# A minibinder against a Spiroplasma PTS IIC component

The binder covers a patch of strands and loops, with a helix at its edge, where hydrophobic side chains lie among small polar and positively charged ones. This surface belongs to the N-acetylglucosamine-specific IIC component of a Spiroplasma PTS system, and the sequence shown may be just one domain.

Target: MAESIVDIVKIDNILKVENCSTRLRLTVKNNKDGIEDKDLKALGIYGIKRLGDQGLQLIIGTDVEHVANEVQTLFLINEKNTNMNKKET

Starting binder: SEAEKIAELLMKLPDEEGAKILLRIVEEYPEEARRIIIDIQKAFLAMGGDPDKFMKILLMTVGIVLDKNGDDEEAIRLLDEAERIYAEVKRQQ

Predicted starting complex, target first:
Amino acid sequence: MAESIVDIVKIDNILKVENCSTRLRLTVKNNKDGIEDKDLKALGIYGIKRLGDQGLQLIIGTDVEHVANEVQTLFLINEKNTNMNKKET
Amino acid sequence: SEAEKIAELLMKLPDEEGAKILLRIVEEYPEEARRIIIDIQKAFLAMGGDPDKFMKILLMTVGIVLDKNGDDEEAIRLLDEAERIYAEVKRQQ
Repeated sequence: MAESIVDIVKIDNILKVENCSTRLRLTVKNNKDGIEDKDLKALGIYGIKRLGDQGLQLIIGTDVEHVANEVQTLFLINEKNTNMNKKET
Repeated sequence: SEAEKIAELLMKLPDEEGAKILLRIVEEYPEEARRIIIDIQKAFLAMGGDPDKFMKILLMTVGIVLDKNGDDEEAIRLLDEAERIYAEVKRQQ
């Protein structure tokens, strides 16, 4: 699930990864461009809420911490790999 | 209380049927739904209901509400409040 979320949202679009008890809470550069509700819903999530232009909440369920940890891992790996590309993403 | 009667039903019903009950409350009492549903959650937990079961029922309900659009902010406020109660109970387990 985490890899599929990142494929849709795009790893370079993600600025912060957090979670609460049931929601993956992403801060992104743009929460609309190329991020289709239908694609995210096809992953089996309960719902999507956009907050402003940069907030994206995905309602995963009570095991969301597992998903958030995986997204965070992918995010950190990508940051390490882009050290040569500057931090302007 | 009415909250206790509904909570008892949610403990016995399949999750999908429980979600229909909560959705009906949202649709019929939009201005009071958050208060009513939180009262049901509190009663459900006080009666020994499974916190994970209630949250699954609620997430099904909120998901449907968000698909229909309408009052998205109230649905998120409901989920925010329900999550705080859920987190407190899980800390005790």

The 93-residue binder rests its fourth and fifth helices on the patch. All structures and changes in binding here are computed, not measured. Each variant adds one mutation to the working design, the best so far, which changes only when a mutation is carried forward.

## L79D

Binder L79, in helix 5, packs against target R23 and I59. What does L79D do to the binder's affinity?

Prediction: Lowers it sharply. The variant cannot be placed on the target with confidence. Despite the nearby arginine, a charged group probably suits this greasy spot poorly.

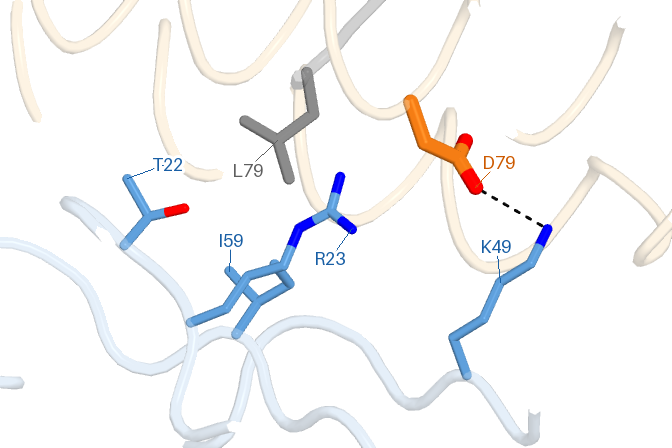
L79D near target T22, R23, K49 and I59, with the old side chain gray, the new one orange and target residues blue. Dashes in these pictures mark polar contacts in a single prediction; the text follows the consensus of the predictions, so the two can differ.

## I76T

Binder I76, also in helix 5, lies against target K49. What consequence does I76T have for binding?

Prediction: Binding becomes weaker. Threonine still touches K49 but, being smaller and more polar, likely covers the lysine's hydrocarbon stem less well.

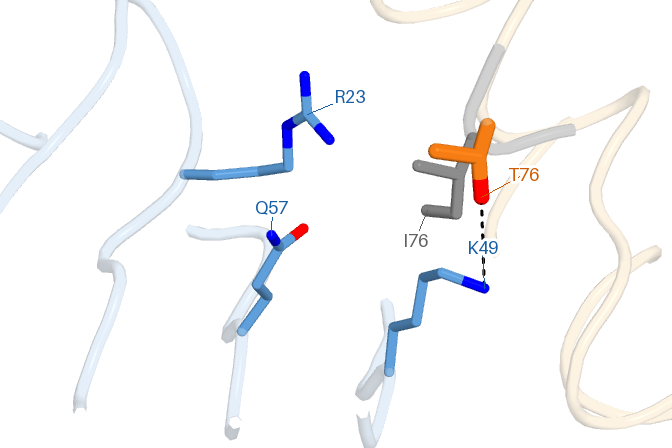
I76T with target R23, K49 and Q57.

## D72S

Binder D72, in the loop between helices 4 and 5, only grazes target K49. Does D72S give better affinity than the working design has?

Prediction: Yes, better affinity. Serine makes equally little contact with K49, so the contacts leave the gain unexplained. D72S is carried forward.

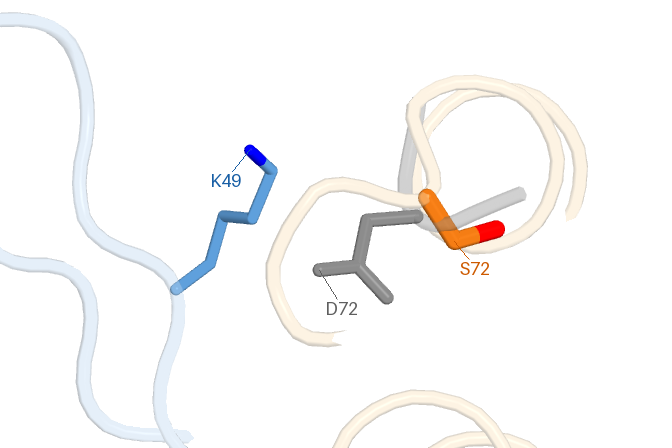
D72S beside target K49.

## I76Y

The isoleucine at binder position 76 rests on target K49. What does I76Y do to affinity?

Prediction: Lowers it. Tyrosine still meets K49, but binder L59 loses target I59, binder M60 loses target Y46, and binder E83 loses its hydrogen bond to the target's T22 backbone. The bulky ring may nudge the binder out of position.

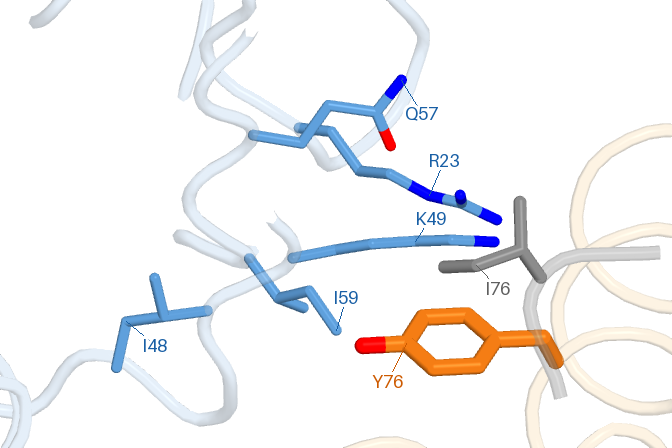
I76Y among target R23, I48, K49, Q57 and I59.

## G70P

Binder G70, in the same loop as S72, hydrogen-bonds to target K49 through its backbone. How does G70P affect binding?

Prediction: Binding becomes stronger. The backbone bond remains, and proline may stiffen the loop in a shape suited to making it. G70P joins D72S in the working design.

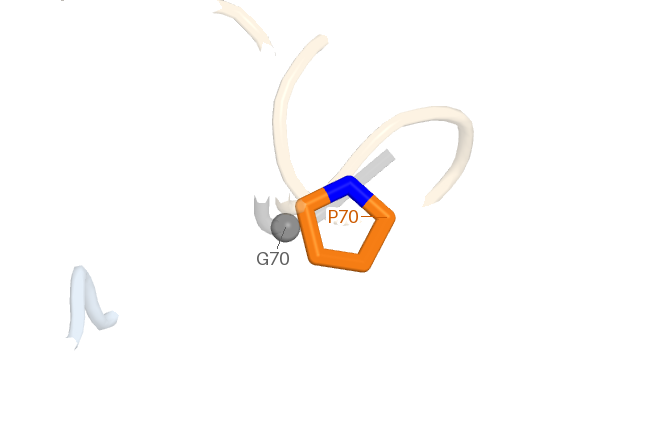
G70P, with no target residue near enough to be drawn.

## E83R

Binder E83, in helix 5, sits against target S21 and T22, hydrogen-bonds to T22's side chain and backbone, and forms a salt bridge with target R23. Does E83R improve on the working design's affinity?

Prediction: No, much poorer affinity. No reliable bound arrangement emerges. Arginine cannot accept hydrogen bonds as glutamate does, and its charge probably repels R23.

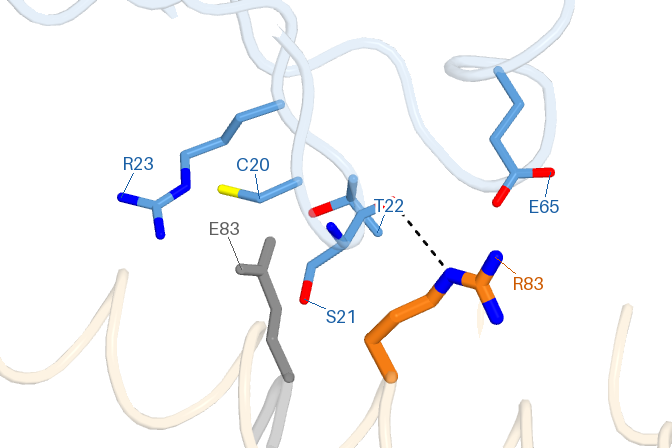
E83R with target C20, S21, T22, R23 and E65.

## L79A

Binder L79 leans on both target R23 and I59. What does L79A do to affinity?

Prediction: Lowers it greatly. Alanine makes no lasting contact with the target, and binder Y86 loses target S21. Since alanine adds no charge, the leucine's hydrophobic bulk appears to matter in itself.

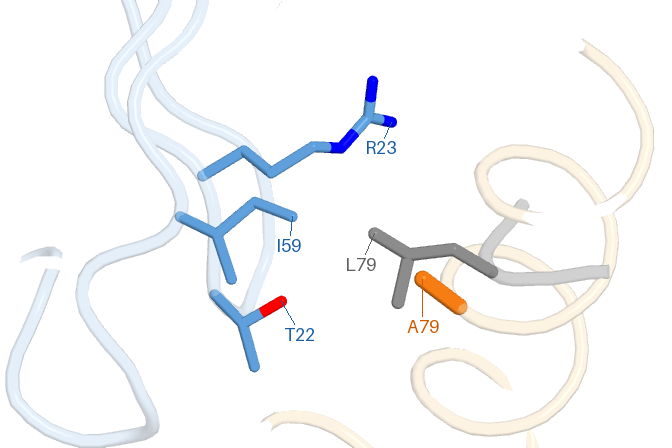
L79A near target T22, R23 and I59.

## E2L

Binder E2, in helix 1, has no consistent contact with the target. What consequence does E2L have for binding?

Prediction: None to speak of; binding is essentially unchanged. Leucine also stays clear of the target, which likely explains the indifference. The working design keeps E2.

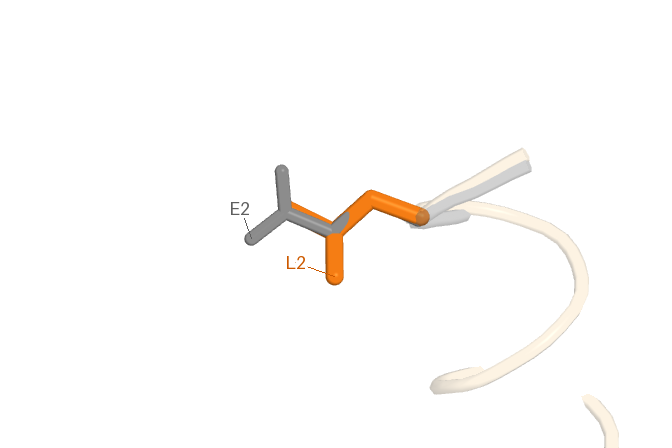
E2L, with no target residue within drawing range.

## G63D

Binder G63, in helix 4, brushes target Y46. Does G63D give better affinity than the working design has?

Prediction: No, far poorer affinity. Aspartate forms a salt bridge with target K41 and presses on Y46, while binder M60 loses its hold on that tyrosine. Glycine may leave room for Y46 that a side chain takes away, a cost the new bridge does not repay.

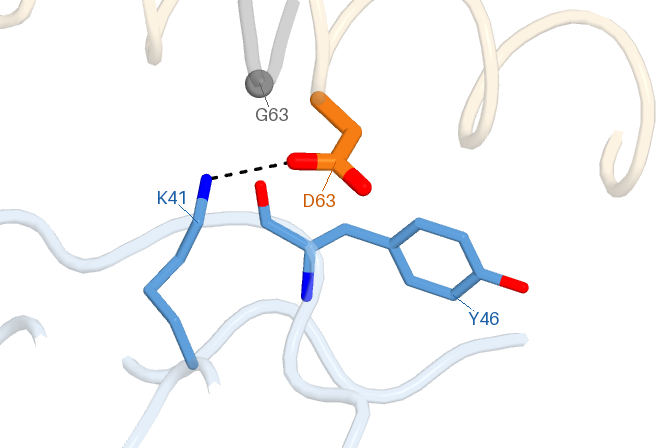
G63D with target K41 and Y46.

## I76D

Binder I76 offers a nonpolar surface to the positively charged target K49. What does I76D do to affinity?

Prediction: Lowers it steeply. The drop comes even though aspartate keeps the contact and adds a salt bridge to K49. With threonine and tyrosine also falling short, the position seems to need a medium-sized hydrophobic side chain more than a matching charge.

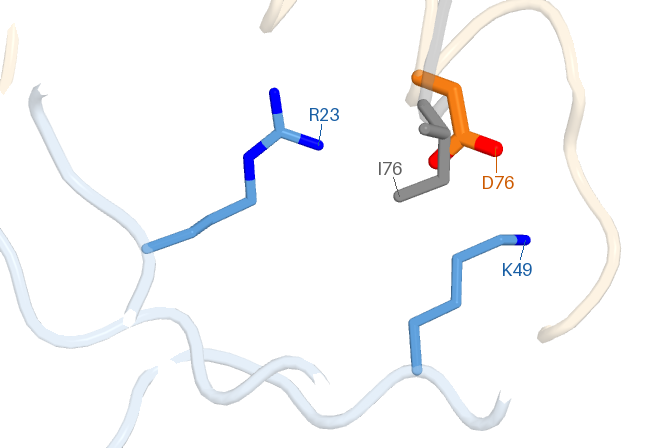
I76D beside target R23 and K49.

## L66I

Binder L66, in helix 4, lightly touches target I48, K49 and I59. What follows for binding from L66I?

Prediction: Binding becomes weaker. Isoleucine skims I48 and I59 but no longer reaches K49. It branches closer to the backbone than leucine, a shape that may fit less well here.

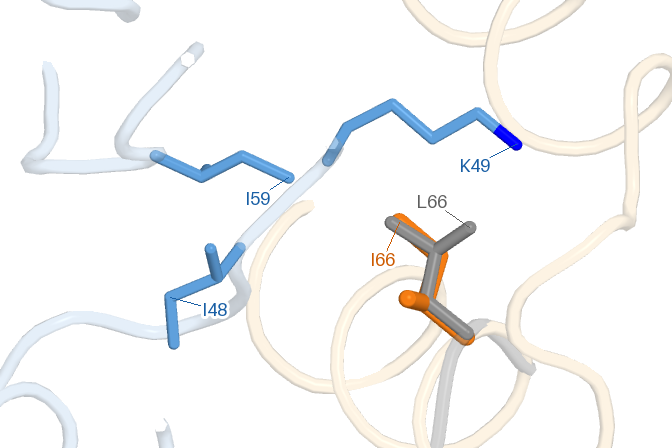
L66I with target I48, K49 and I59.

## L66M

Binder L66 sits at the fringe of target strand residues I48, K49 and I59. Does L66M give better affinity than the working design has?

Prediction: No, poorer affinity. Methionine settles against target G47, K49 and I59, but the backbone hydrogen bond from binder P70 to K49 disappears. Both replacements alter how the binder meets K49, suggesting that leucine's particular shape suits that lysine.

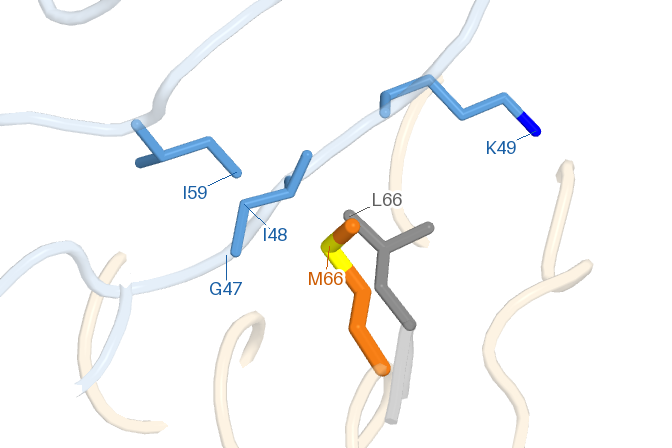
L66M among target G47, I48, K49 and I59.

## G63Y

Binder G63, having no side chain, makes only faint contact with target Y46. What does G63Y do to affinity?

Prediction: Lowers it by a wide margin. The new ring lies against Y46, but binder L59 loses target I59, binder M60 loses Y46, and binder D67 loses its salt bridge to target K41. As with aspartate, added bulk probably keeps helix 4 from sitting close.

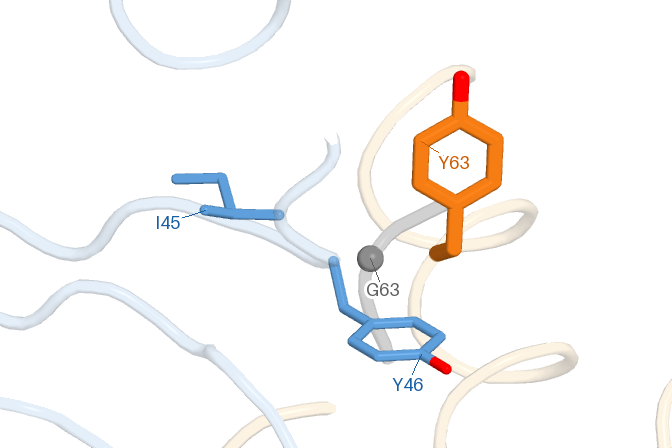
G63Y near target I45 and Y46.

## E83K

Binder E83 ties target S21, T22 and R23 together through packing, hydrogen bonds and a salt bridge. What consequence does E83K have for binding?

Prediction: Binding becomes much weaker. Lysine still touches S21 and T22 and bonds to the S21 backbone, but the T22 hydrogen bonds and R23 salt bridge are gone. Binder L79 also loses R23, and binder Y86 loses S21. Both positive replacements point to a site that needs a negatively charged hydrogen-bond acceptor.

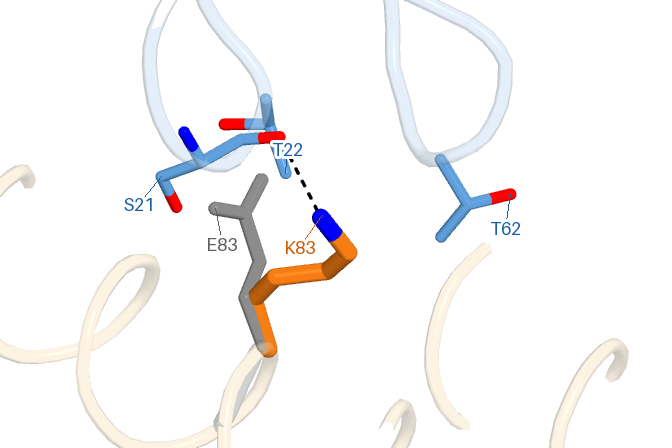
E83K with target S21, T22 and T62, the old binder superimposed on the new pose.

## L59N

Binder L59, in helix 4, packs against target T22, Y46, I59 and G61. Does L59N improve on the working design's affinity?

Prediction: Yes, better affinity. Asparagine gives up G61, keeps the other three contacts and adds a hydrogen bond to T22. Binder V62 now packs on target I59, and binder L66 on target K49. The amide likely works because it has a polar partner, and it may let the helix settle more snugly. L59N is carried forward.

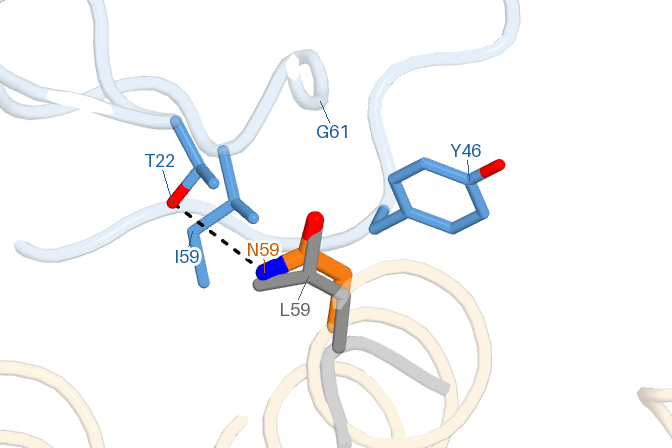
L59N among target T22, Y46, I59 and G61.

## L79S

Binder L79 spans target R23 and I59 with its nonpolar side chain. What does L79S do to affinity?

Prediction: Lowers it drastically. The modelling finds no convincing placement for the binder. Like aspartate and alanine, serine lacks the hydrophobic reach that probably secures this part of helix 5.

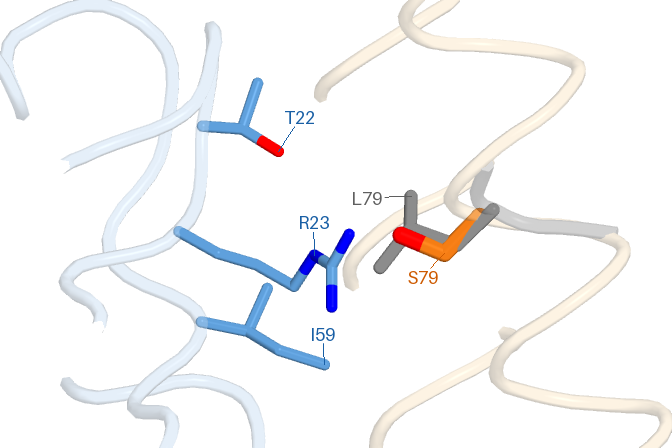
L79S near target T22, R23 and I59.

## The resulting design

The best design combines D72S, G70P and L59N. It is predicted to bind far better than the starting binder, and its interface is modelled with confidence.

Final binder: SEAEKIAELLMKLPDEEGAKILLRIVEEYPEEARRIIIDIQKAFLAMGGDPDKFMKILNMTVGIVLDKNPDSEEAIRLLDEAERIYAEVKRQQ

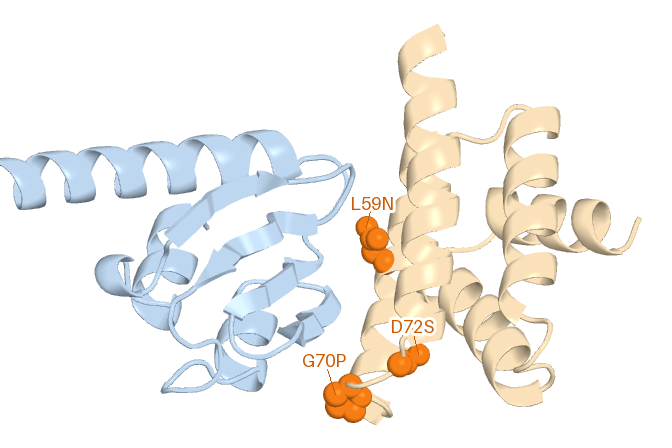
The whole final complex, with the target pale blue, the binder pale orange and the side chains that differ from the start as orange spheres.

## What does this target want from a binder?

On helix 5, the predictions favor glutamate at binder position 83, bonded to target T22 and R23, and leucine at 79, against target R23 and I59. They also favor isoleucine at 76, along target K49.

On helix 4, they favor asparagine at 59 to hydrogen-bond with target T22, glycine at 63 to leave room for target Y46, and leucine at 66 beside target K49. The connecting loop does better with proline at 70 and serine at 72.

The final model also pairs binder D67, E73 and D80 with target K41, K49 and R23, respectively. Binder M60 covers target Y46, binder V62 meets target I59, and binder D52, M55 and Y86 surround target T62. None of these binder positions is varied, so their individual worth is untested.

The predictions argue against positive charge at 83, small or polar residues at 79, added bulk at 63, and polar or oversized residues at 76. They also warn against judging a mutation by its new contacts alone: aspartate at either 63 or 76 gains a salt bridge yet is predicted to bind far worse.